# Fitting a nanobody to orotate phosphoribosyltransferase

A loop-rich protein surface poses a mixed chemical problem: its nonpolar side chains need cover, while its charges and exposed backbone need partners to replace the water a binder displaces. Here the surface belongs to a bacterial orotate phosphoribosyltransferase, and the binder is a nanobody. All structures and binding outcomes below are computed, and none has been measured.

Target sequence: METREKQLLDLLFERSYEERDVILTSGKRSKYYIDGKQTTLHPKGATLVGELFYERIRASGVRVDAVGGPTLGADPIVTAITIASYLRRDPIPGFIIRKEPKKHGTMQWIEGVKSLFPGASVVLVEDVMTTGGSLLKAVRVVRELGYRVSLAGVLVDRLEGGREALEAESVPFFSLFTIEDLKNRGMDA

Starting nanobody: QVQLQESGGGLVQAGGSLRLSCAASAALSSFDVVGWYRQAPGKERAAAAAADKDGETWAADSVKGRFTISRDNAKNTVYLQMNSLKPEDTAVYYCAAANRREFNDMYWGQGTQVTVSS

Here is the predicted structure of the unmutated complex.
């Protein structure tokens, strides 16, 4: 029987990971394409993502009052975590950070505002991280709204500087997988 | 039914101080967290300071070192001491209290205006 981590890696490799270009005999580099939503919107993928993110968040020992992330890639991950937490009788409510503020309302950047309260410590998640720009924007939005960011986590880290950028902003970081995990899985296939 | 009543707002010059009070109709120990939000003109409501039932306090980066939250359980009152006030602190300040049970319910006060003149 395979571990949940291996099952998720296999699903990511099969559904979300593509080598778009080939390496020609001339030595031209290929580009790696990752669409995390092909896995996070899959029934098995959503289940595994929710469970593994939940466990990594609780294993970190940080205070977690809510989990959120930048739309759209984070949305299924946030929901999956909320479901996993509820089934474990250890609820973590969720929220969504919009790309643009609402026209009306008391918290224009946030969907799920009832998940938050003064001084809340939140975990921010995303499906695939490149440079970290999307997550860093989310960190800054959340901090400007008066909340604390205790941890950030991603499904796949492409190793393009995002971890360093988050750590420079004093945000602890984890990833379930890196681009190297997917490349290595392809070699073993 | 929980009621929160703010007082202490008003007009103050930059560099000055104000103390906001929030009287609760229920024991403060019955809430997991109490705190203050503020809504400045043209901005959305943001959390400013909080205290939990274990006595830990928090303040947003924009007010850290200048605002101090405290509570008086005997009076069922939460205070926000605001020092070194800036024009940017001009906002309606709302008291809030919440319980972190299965569903985070939040109770709100009516709000009190703080205006900081330059």
């Amino acid at each position: 029987m395979e571990t949940r981590e291996k099952q998720l890696l296999d699903l990511l490799f099969e559904r979300s990971y593509e080598e778009r270009d080939v390496i020609l005999t001339s030595g031209k580099r290929s580009k790696y394409y990752i669409d995390g939503k092909q896995t996070t919107l899959h029934p098995k993928g959503a289940t595994l993502v929710g469970e593994l993110f939940y466990e990594r968040i609780r294993a970190s020992g940080v205070r977690v009052d809510a989990v959120g992330g930048p739309t759209l890639g984070a949305d299924p991950i946030v929901t999956a975590i909320t479901i996993a937490s509820y089934l474990r009788r250890d609820p973590i409510p969720g929220f969504i950070i919009r790309k643009e503020p609402k026209k009306h309302g008391t918290m224009q950047w946030i969907e799920g505002v009832k998940s938050l309260f003064p001084g809340a410590s939140v975990v921010l998640v995303e499906d695939v991280m490149t440079t970290g720009g999307s997550l860093l924007k989310a960190v800054r939005v959340v901090r400007e709204l008066g909340y604390r960011v205790s941890l950030a986590g991603v499904l796949v880290d492409r190793l393009e500087g995002g971890r360093e950028a988050l750590e420079a902003e004093s945000v602890p970081f984890f990833s379930l997988f890196t681009i190297e995990d997917l490349k290595n899985r392809g070699m073993d296939a | 039914q929980v009621q929160l009543q703010e007082s202490g707002g008003g007009l103050v010059q930059a560099g000055g101080s104000l103390r906001l009070s929030c009287a609760a109709s229920a024991a403060l120990s019955s809430f997991d967290v109490v705190g203050w939000y503020r809504q400045a003109p043209g901005k959305e409501r943001a959390a400013a300071a909080a205290a939990d039932k274990d006595g830990e306090t928090w303040a947003a980066d924009s007010v850290k070192g200048r605002f101090t939250i405290s509570r008086d359980n005997a009076k069922n009152t939460v205070y926000l001491q605001m020092n070194s006030l800036k024009p940017e602190d001009t906002a309606v300040y709302y008291c809030a209290a919440a319980n972190r049970r299965e569903f985070n319910d939040m109770y709100w006060g009516q709000g009190t205006q703080v205006t900081v003149s330059s």

Numbering runs sequentially along each chain, without an antibody scheme. Every substitution is in the nanobody, and each mutant is compared with the parent sequence, the best design so far.

## The binding loops around target Phe117 and Pro118

The first mutant changes glycine 35 to glutamine in CDR1, with arginine 100 to tyrosine and asparagine 104 to aspartate in CDR3. It is expected to be a much weaker binder. In the parent, binder Gly35 grazes target Pro118 and binder Arg100 rests against target Phe117. The mutant has no reliable placement, so its contacts cannot explain the loss.

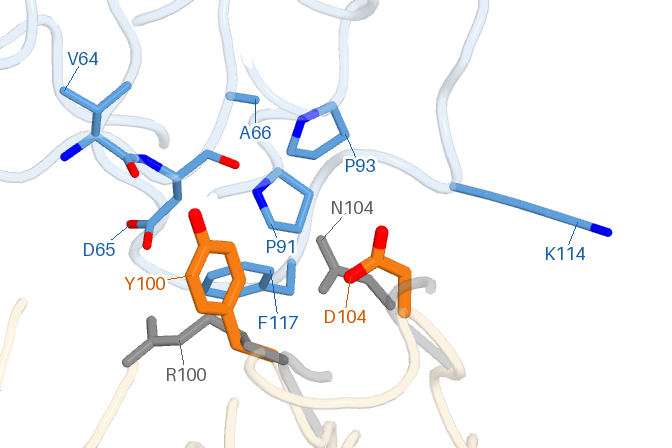
Arginine 100 to tyrosine and asparagine 104 to aspartate near target Asp65 and Phe117, overlaid on the parent pose, with old side chains gray, new ones orange and target residues blue. Only one of the repeated predictions is pictured each time, with dashes for its possible hydrogen bonds; some don't hold up in repeat predictions, and the text doesn't count them.

Combining aspartate 52 to asparagine in CDR2 with arginine 100 to alanine and asparagine 104 to arginine also gives a much weaker expected binder. No dependable pose emerges. Neutralizing binder Asp52 removes the charge that pairs with target Arg63, one possible cost among several.

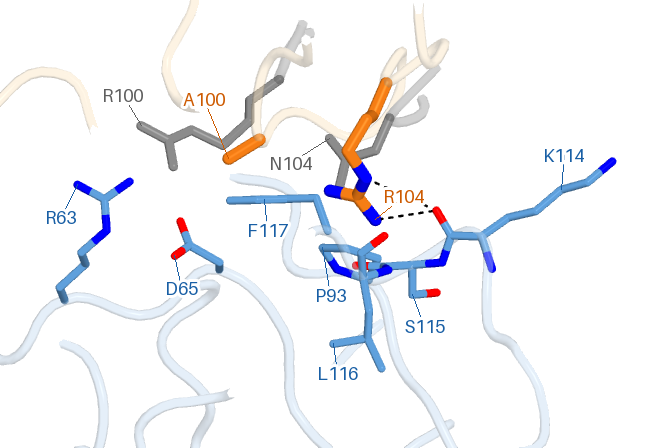
Asparagine 104 to arginine and arginine 100 to alanine near target Arg63, Asp65 and Phe117.

With valine 33 to threonine and glycine 35 to arginine in CDR1, plus alanine 50 to isoleucine in CDR2, expected binding is again far weaker. The original residues lie against or near target Phe117 and Pro118. Added polarity and bulk may suit this nonpolar patch poorly, but the mutant cannot be placed with confidence.

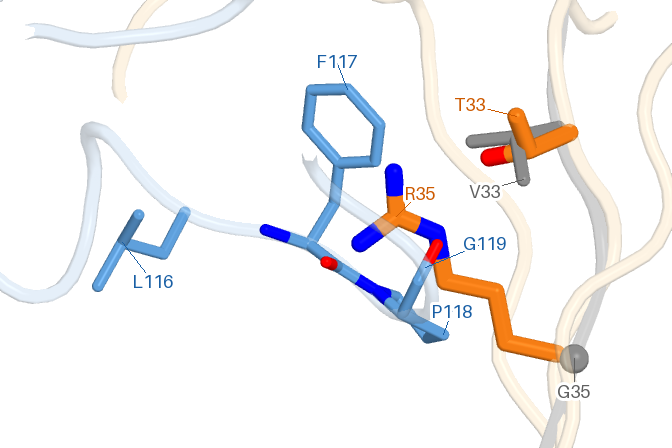
Glycine 35 to arginine and valine 33 to threonine beside target Phe117 and Pro118, overlaid on the parent pose.

## CDR2 and the target backbone

Next come aspartate 52 to tryptophan and tryptophan 58 to phenylalanine in CDR2, with methionine 106 to glutamine in CDR3. This mutant is expected to be a much stronger binder and becomes the parent sequence. Binder Trp52 trades the salt bridge for contact with target Arg63, Phe117 and Gly119, while binder Phe58 still covers target Gly119, Gly146 and Arg148. Binder Gln106 replaces nonpolar contact with hydrogen bonds to the backbone of target Lys114 and Leu116, and framework Tyr37 also gains bonds to target backbone. Broader cover and better-satisfied backbone groups may both contribute.

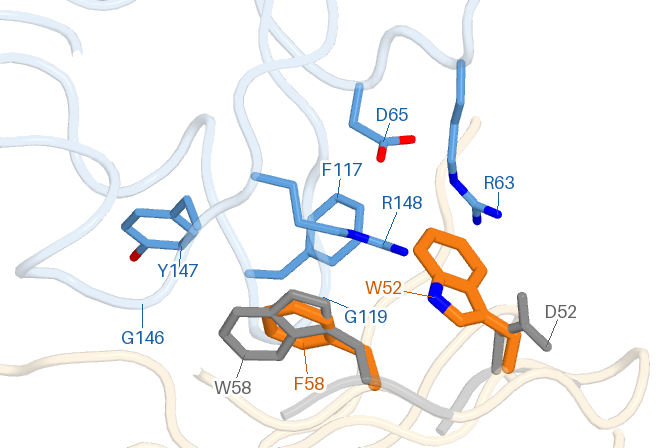
Tryptophan 58 to phenylalanine and aspartate 52 to tryptophan among target Arg63, Phe117, Gly119 and Arg148.

A mutant carrying tryptophan 52 to aspartate, threonine 57 to glutamate in CDR2, and glutamine 106 to tryptophan is expected to bind far more weakly. It gives up the ring over target Phe117 and the amide that bonds to target backbone. Without a trustworthy pose, neither can be singled out.

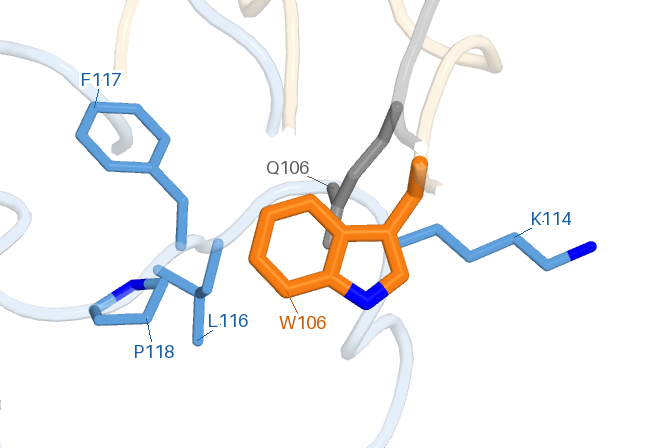
Glutamine 106 to tryptophan near target Lys114, Leu116 and Phe117.

In CDR3, arginine 100 to phenylalanine, glutamate 102 to leucine and phenylalanine 103 to histidine together make a much weaker expected binder. Its position is uncertain. In the parent, binder Arg100 forms a salt bridge with target Asp65, which phenylalanine cannot do, and binder Phe103 touches target Pro93.

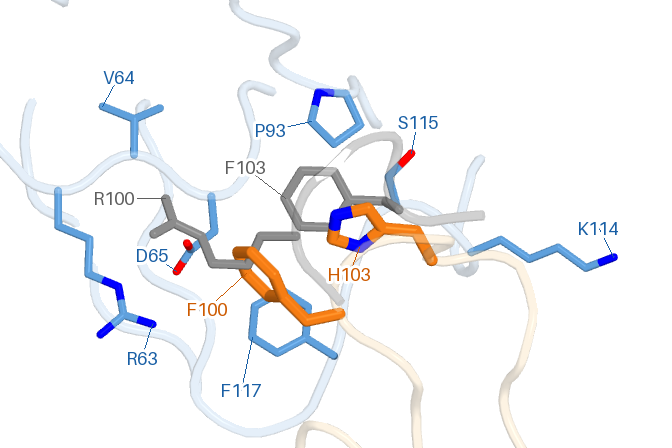
Arginine 100 to phenylalanine and phenylalanine 103 to histidine near target Asp65, Pro93 and Phe117.

The combination of tryptophan 52 to aspartate, phenylalanine 58 to tryptophan and glutamine 106 to tyrosine is expected to be a far weaker binder. Binder Asp52 scarcely reaches target Arg63. Binder Tyr106 keeps the bond to target Leu116 but loses that to Lys114, and binder Tyr37 loses its backbone bonds. Added contact between binder Trp58 and target Pro118 apparently does not compensate.

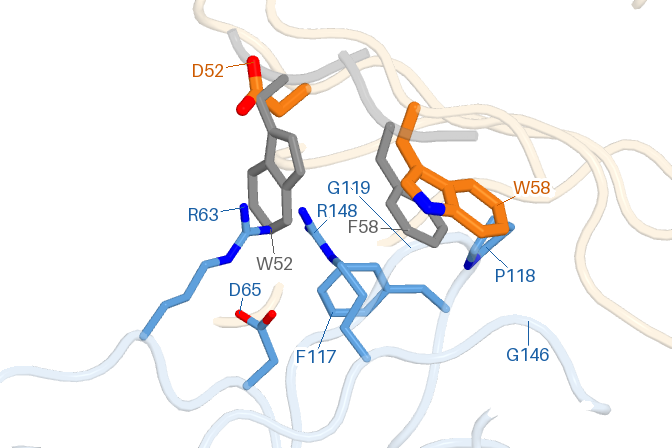
Phenylalanine 58 to tryptophan and tryptophan 52 to aspartate near target Arg63, Pro118 and Gly146.

## CDR3 beside target Asp65 and Phe117

Changing arginine 100 to tyrosine, arginine 101 to aspartate and phenylalanine 103 to threonine yields a much weaker expected binder. No convincing pose is found. The loop becomes more negative beside target Asp65, which could be unfavorable, and loses the ring that meets target Pro93.

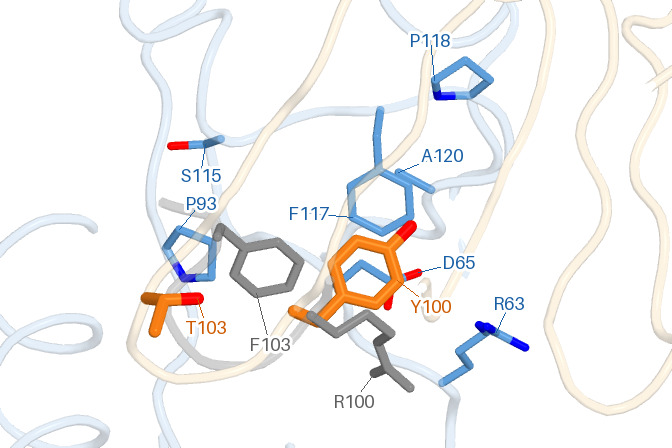
Arginine 100 to tyrosine and phenylalanine 103 to threonine near target Asp65, Pro93 and Phe117, overlaid on the parent pose.

For alanine 98 to proline, arginine 100 to lysine and arginine 101 to glutamate, the expectation is also much weaker binding. Lysine keeps the positive charge, but proline may distort the loop where binder Ala98 meets target Phe117. The uncertain pose leaves this untested.

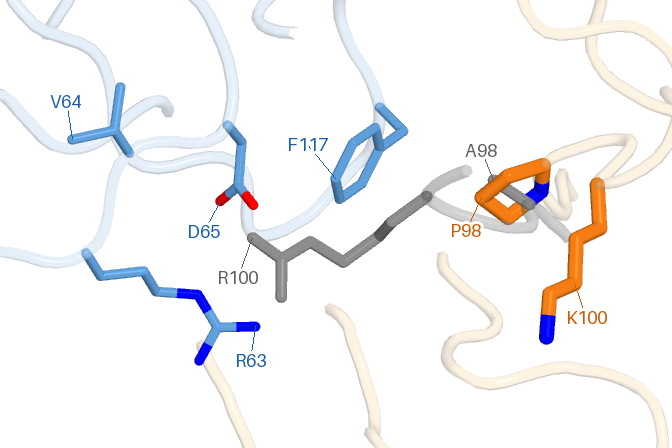
Arginine 100 to lysine and alanine 98 to proline near target Asp65 and Phe117, overlaid on the parent pose.

Pairing threonine 57 to glutamate with alanine 98 to valine gives what is expected to be a stronger binder, and both substitutions are carried forward. Binder residue 57 has no persistent target contact before or after. Binder Val98 offers target Phe117 a larger nonpolar side chain, and binder Asn104 now touches that ring and bonds to the backbone of target Ser115. A closer fit here is a plausible, though not isolated, cause.

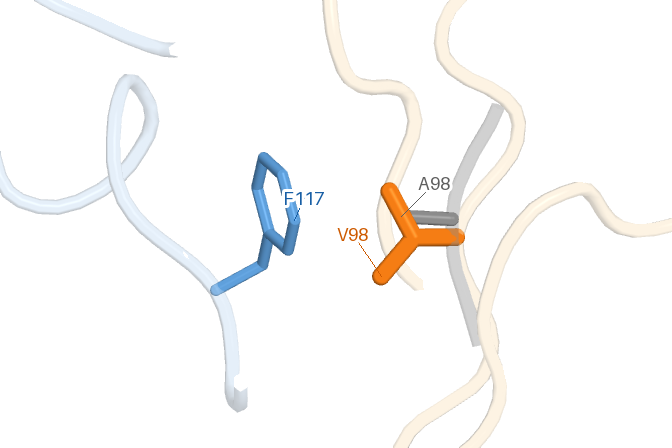
Alanine 98 to valine beside target Phe117.

The mutant with phenylalanine 58 to tryptophan and asparagine 104 to isoleucine is expected to be a much weaker binder. Binder Trp58 again adds contact with target Pro118, but binder Ile104 leaves target Ser115 and Phe117 for Pro93. Losing the amide's hydrogen bond may matter, as may the larger ring.

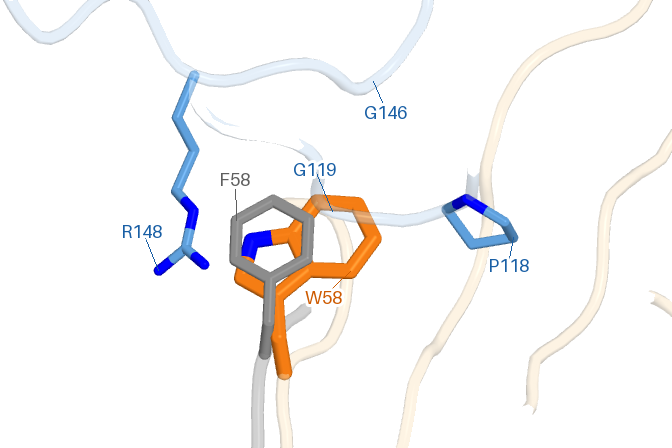
Phenylalanine 58 to tryptophan among target Pro118, Gly119, Gly146 and Arg148.

Arginine 100 to tyrosine with asparagine 104 to glutamine likewise produces a far weaker expected binder. Binder Tyr100 still touches target Phe117 but cannot form the salt bridge to Asp65. Binder Gln104 makes no lasting contact, suggesting that an amide's reach matters as well as its chemistry.

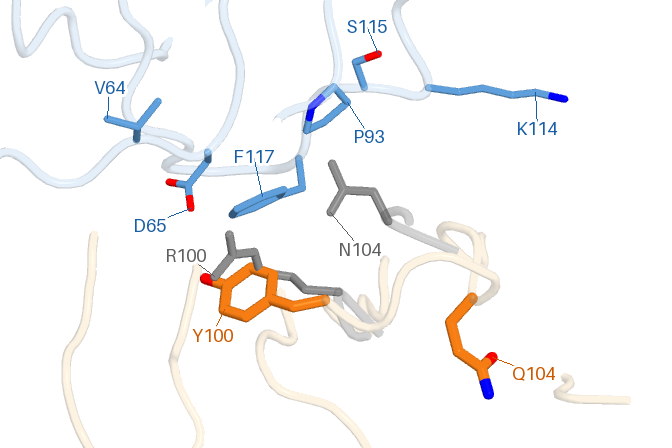
Arginine 100 to tyrosine and asparagine 104 to glutamine near target Asp65, Ser115 and Phe117.

## CDR2 along target Arg63, Gly146 and Arg148

Another mutant joins phenylalanine 58 to tyrosine with asparagine 99 to leucine and aspartate 105 to lysine, both in CDR3. It is expected to be a stronger binder and becomes the parent sequence. Binder Tyr58 keeps the ring contacts and adds a hydrogen bond to the backbone of target Gly146, while binder Asn104 gains one to the backbone of target Asp65. Binder positions 99 and 105 make no steady contact in either form, though they could help indirectly.

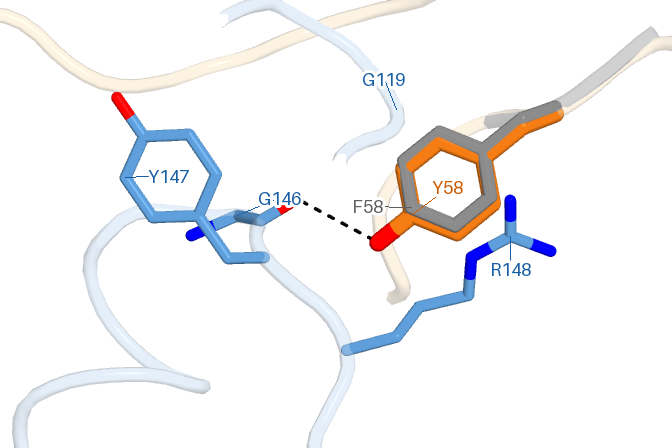
Phenylalanine 58 to tyrosine beside target Gly119, Gly146 and Arg148.

With alanine 50 to asparagine, tryptophan 52 to glutamate and phenylalanine 103 to methionine, a much weaker binder is expected. Binder Glu52 pairs with target Arg63 but uncovers Phe117 and sits near the like charge of Asp65. Binder Asn50 only brushes target Pro118, and binder Met103 loses contact with target Tyr86. The new salt bridge seems a poor exchange for this nonpolar cover.

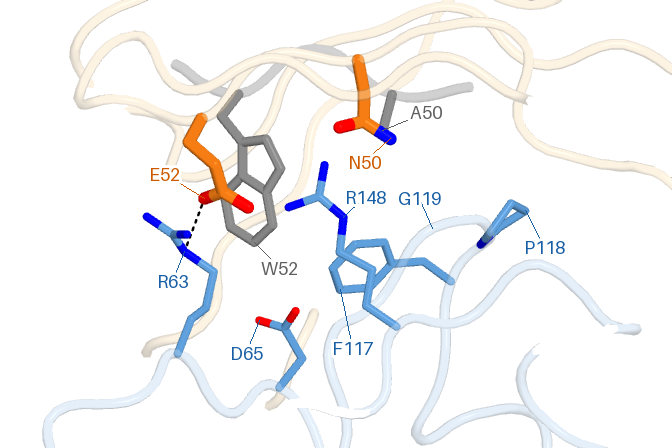
Tryptophan 52 to glutamate and alanine 50 to asparagine near target Arg63, Asp65, Phe117 and Pro118.

Glycine 35 to asparagine, together with glutamate 56 to arginine in CDR2, is expected to make a far weaker binder. Binder Glu56 forms salt bridges with target Arg63 and Arg148, whereas Arg56 brings a like charge to both, probably outweighing its new bond to target Ser121. Binder Asn35 presses against target Pro118, and the pose shifts.

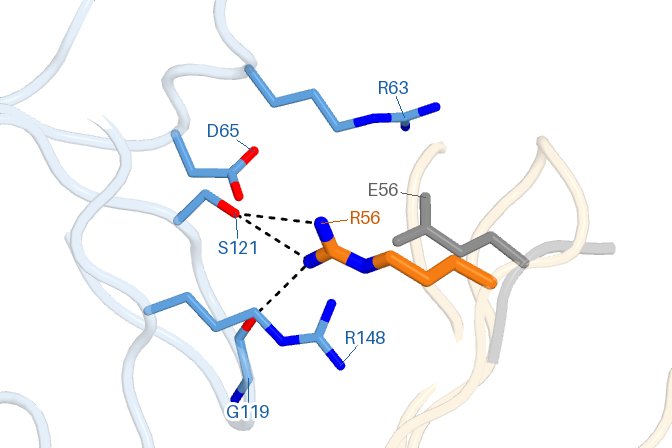
Glutamate 56 to arginine near target Arg63, Ser121 and Arg148.

Substituting glycine 35 to threonine, aspartate 54 to tyrosine in CDR2, and arginine 100 to lysine gives a much weaker expected binder. Binder Asp54 has no stable target partner to lose. Crowding near target Pro118 or poorer pairing with Asp65 could be responsible, but no reliable pose distinguishes them.

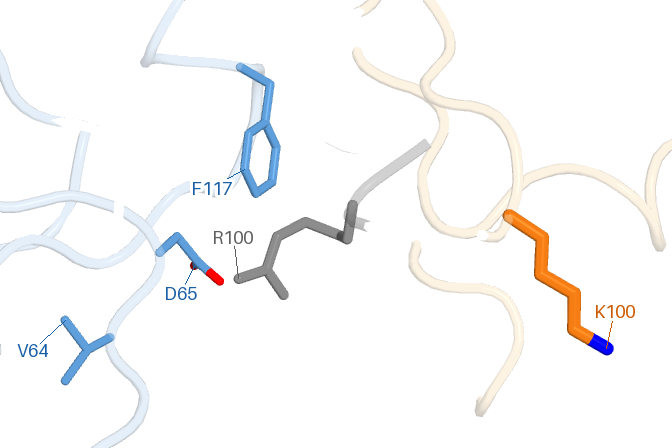
Arginine 100 to lysine near target Val64, Asp65 and Phe117, overlaid on the parent pose.

The mutant with glutamate 56 to aspartate, tyrosine 58 to phenylalanine and asparagine 104 to serine is expected to bind much more weakly. The pose shifts, and the shorter binder Asp56 pairs with target Arg148 but no longer Arg63. Binder Phe58 and Ser104 lose their predecessors' bonds to target backbone. These conservative changes may together remove the anchors that orient the nanobody.

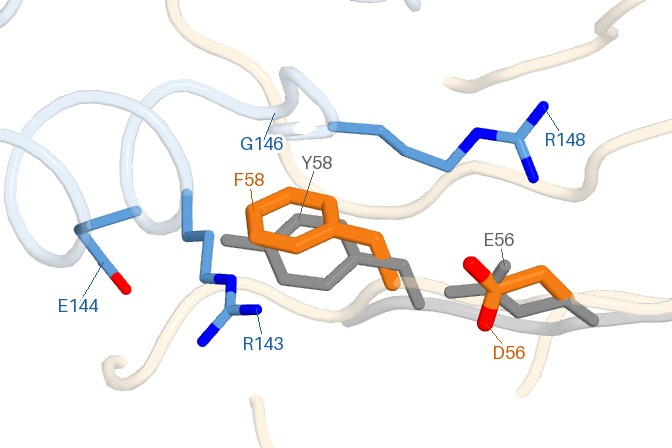
Tyrosine 58 to phenylalanine and glutamate 56 to aspartate near target Glu144, Gly146 and Arg148, with the parent overlaid on the mutant's pose.

## The whole interface

The best design carries Trp52, Glu57, Tyr58, Val98, Leu99, Lys105 and Gln106. It has a confidently modelled interface and is expected to be a much stronger binder than the starting nanobody.

Final sequence: QVQLQESGGGLVQAGGSLRLSCAASAALSSFDVVGWYRQAPGKERAAAAAAWKDGEEYAADSVKGRFTISRDNAKNTVYLQMNSLKPEDTAVYYCAAVLRREFNKQYWGQGTQVTVSS

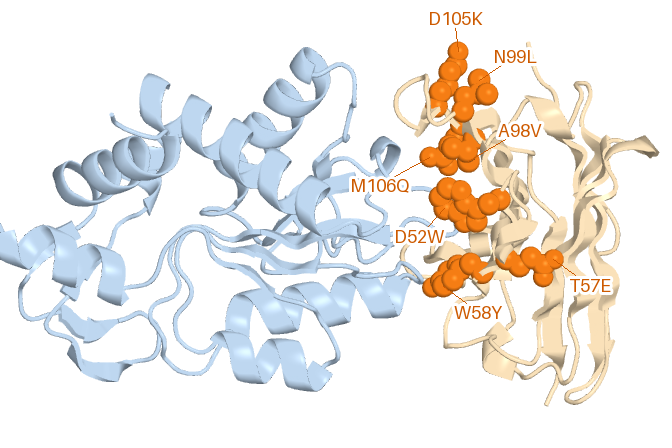
The final complex, with the target pale blue, the binder pale orange and side chains that differ from the start as orange spheres.

Because every mutant combines substitutions, individual preferences remain inferences. The predictions favor nonpolar cover for target Phe117 and Pro118, supplied by binder Val33, Tyr37, Ala50, Trp52 and Val98, with Phe103 against target Tyr86 and Pro91. Around this core, they favor polar groups that reach target backbone: binder Tyr37 and Gln106 to Leu116, Asn104 to Asp65 and Ser115, and Tyr58 to Gly146. Framework Glu44 and Ala47 extend the interface through backbone bonds to target Met107 and Leu145.

The favored charges are binder Glu56 facing target Arg63 and Arg148, and binder Arg100 facing target Asp65. On the binder, the predictions argue against enlarging Gly35, an acid at 52, a positive charge at 56, a return to tryptophan at 58, and replacing Arg100 or Asn104, even with a close chemical relative.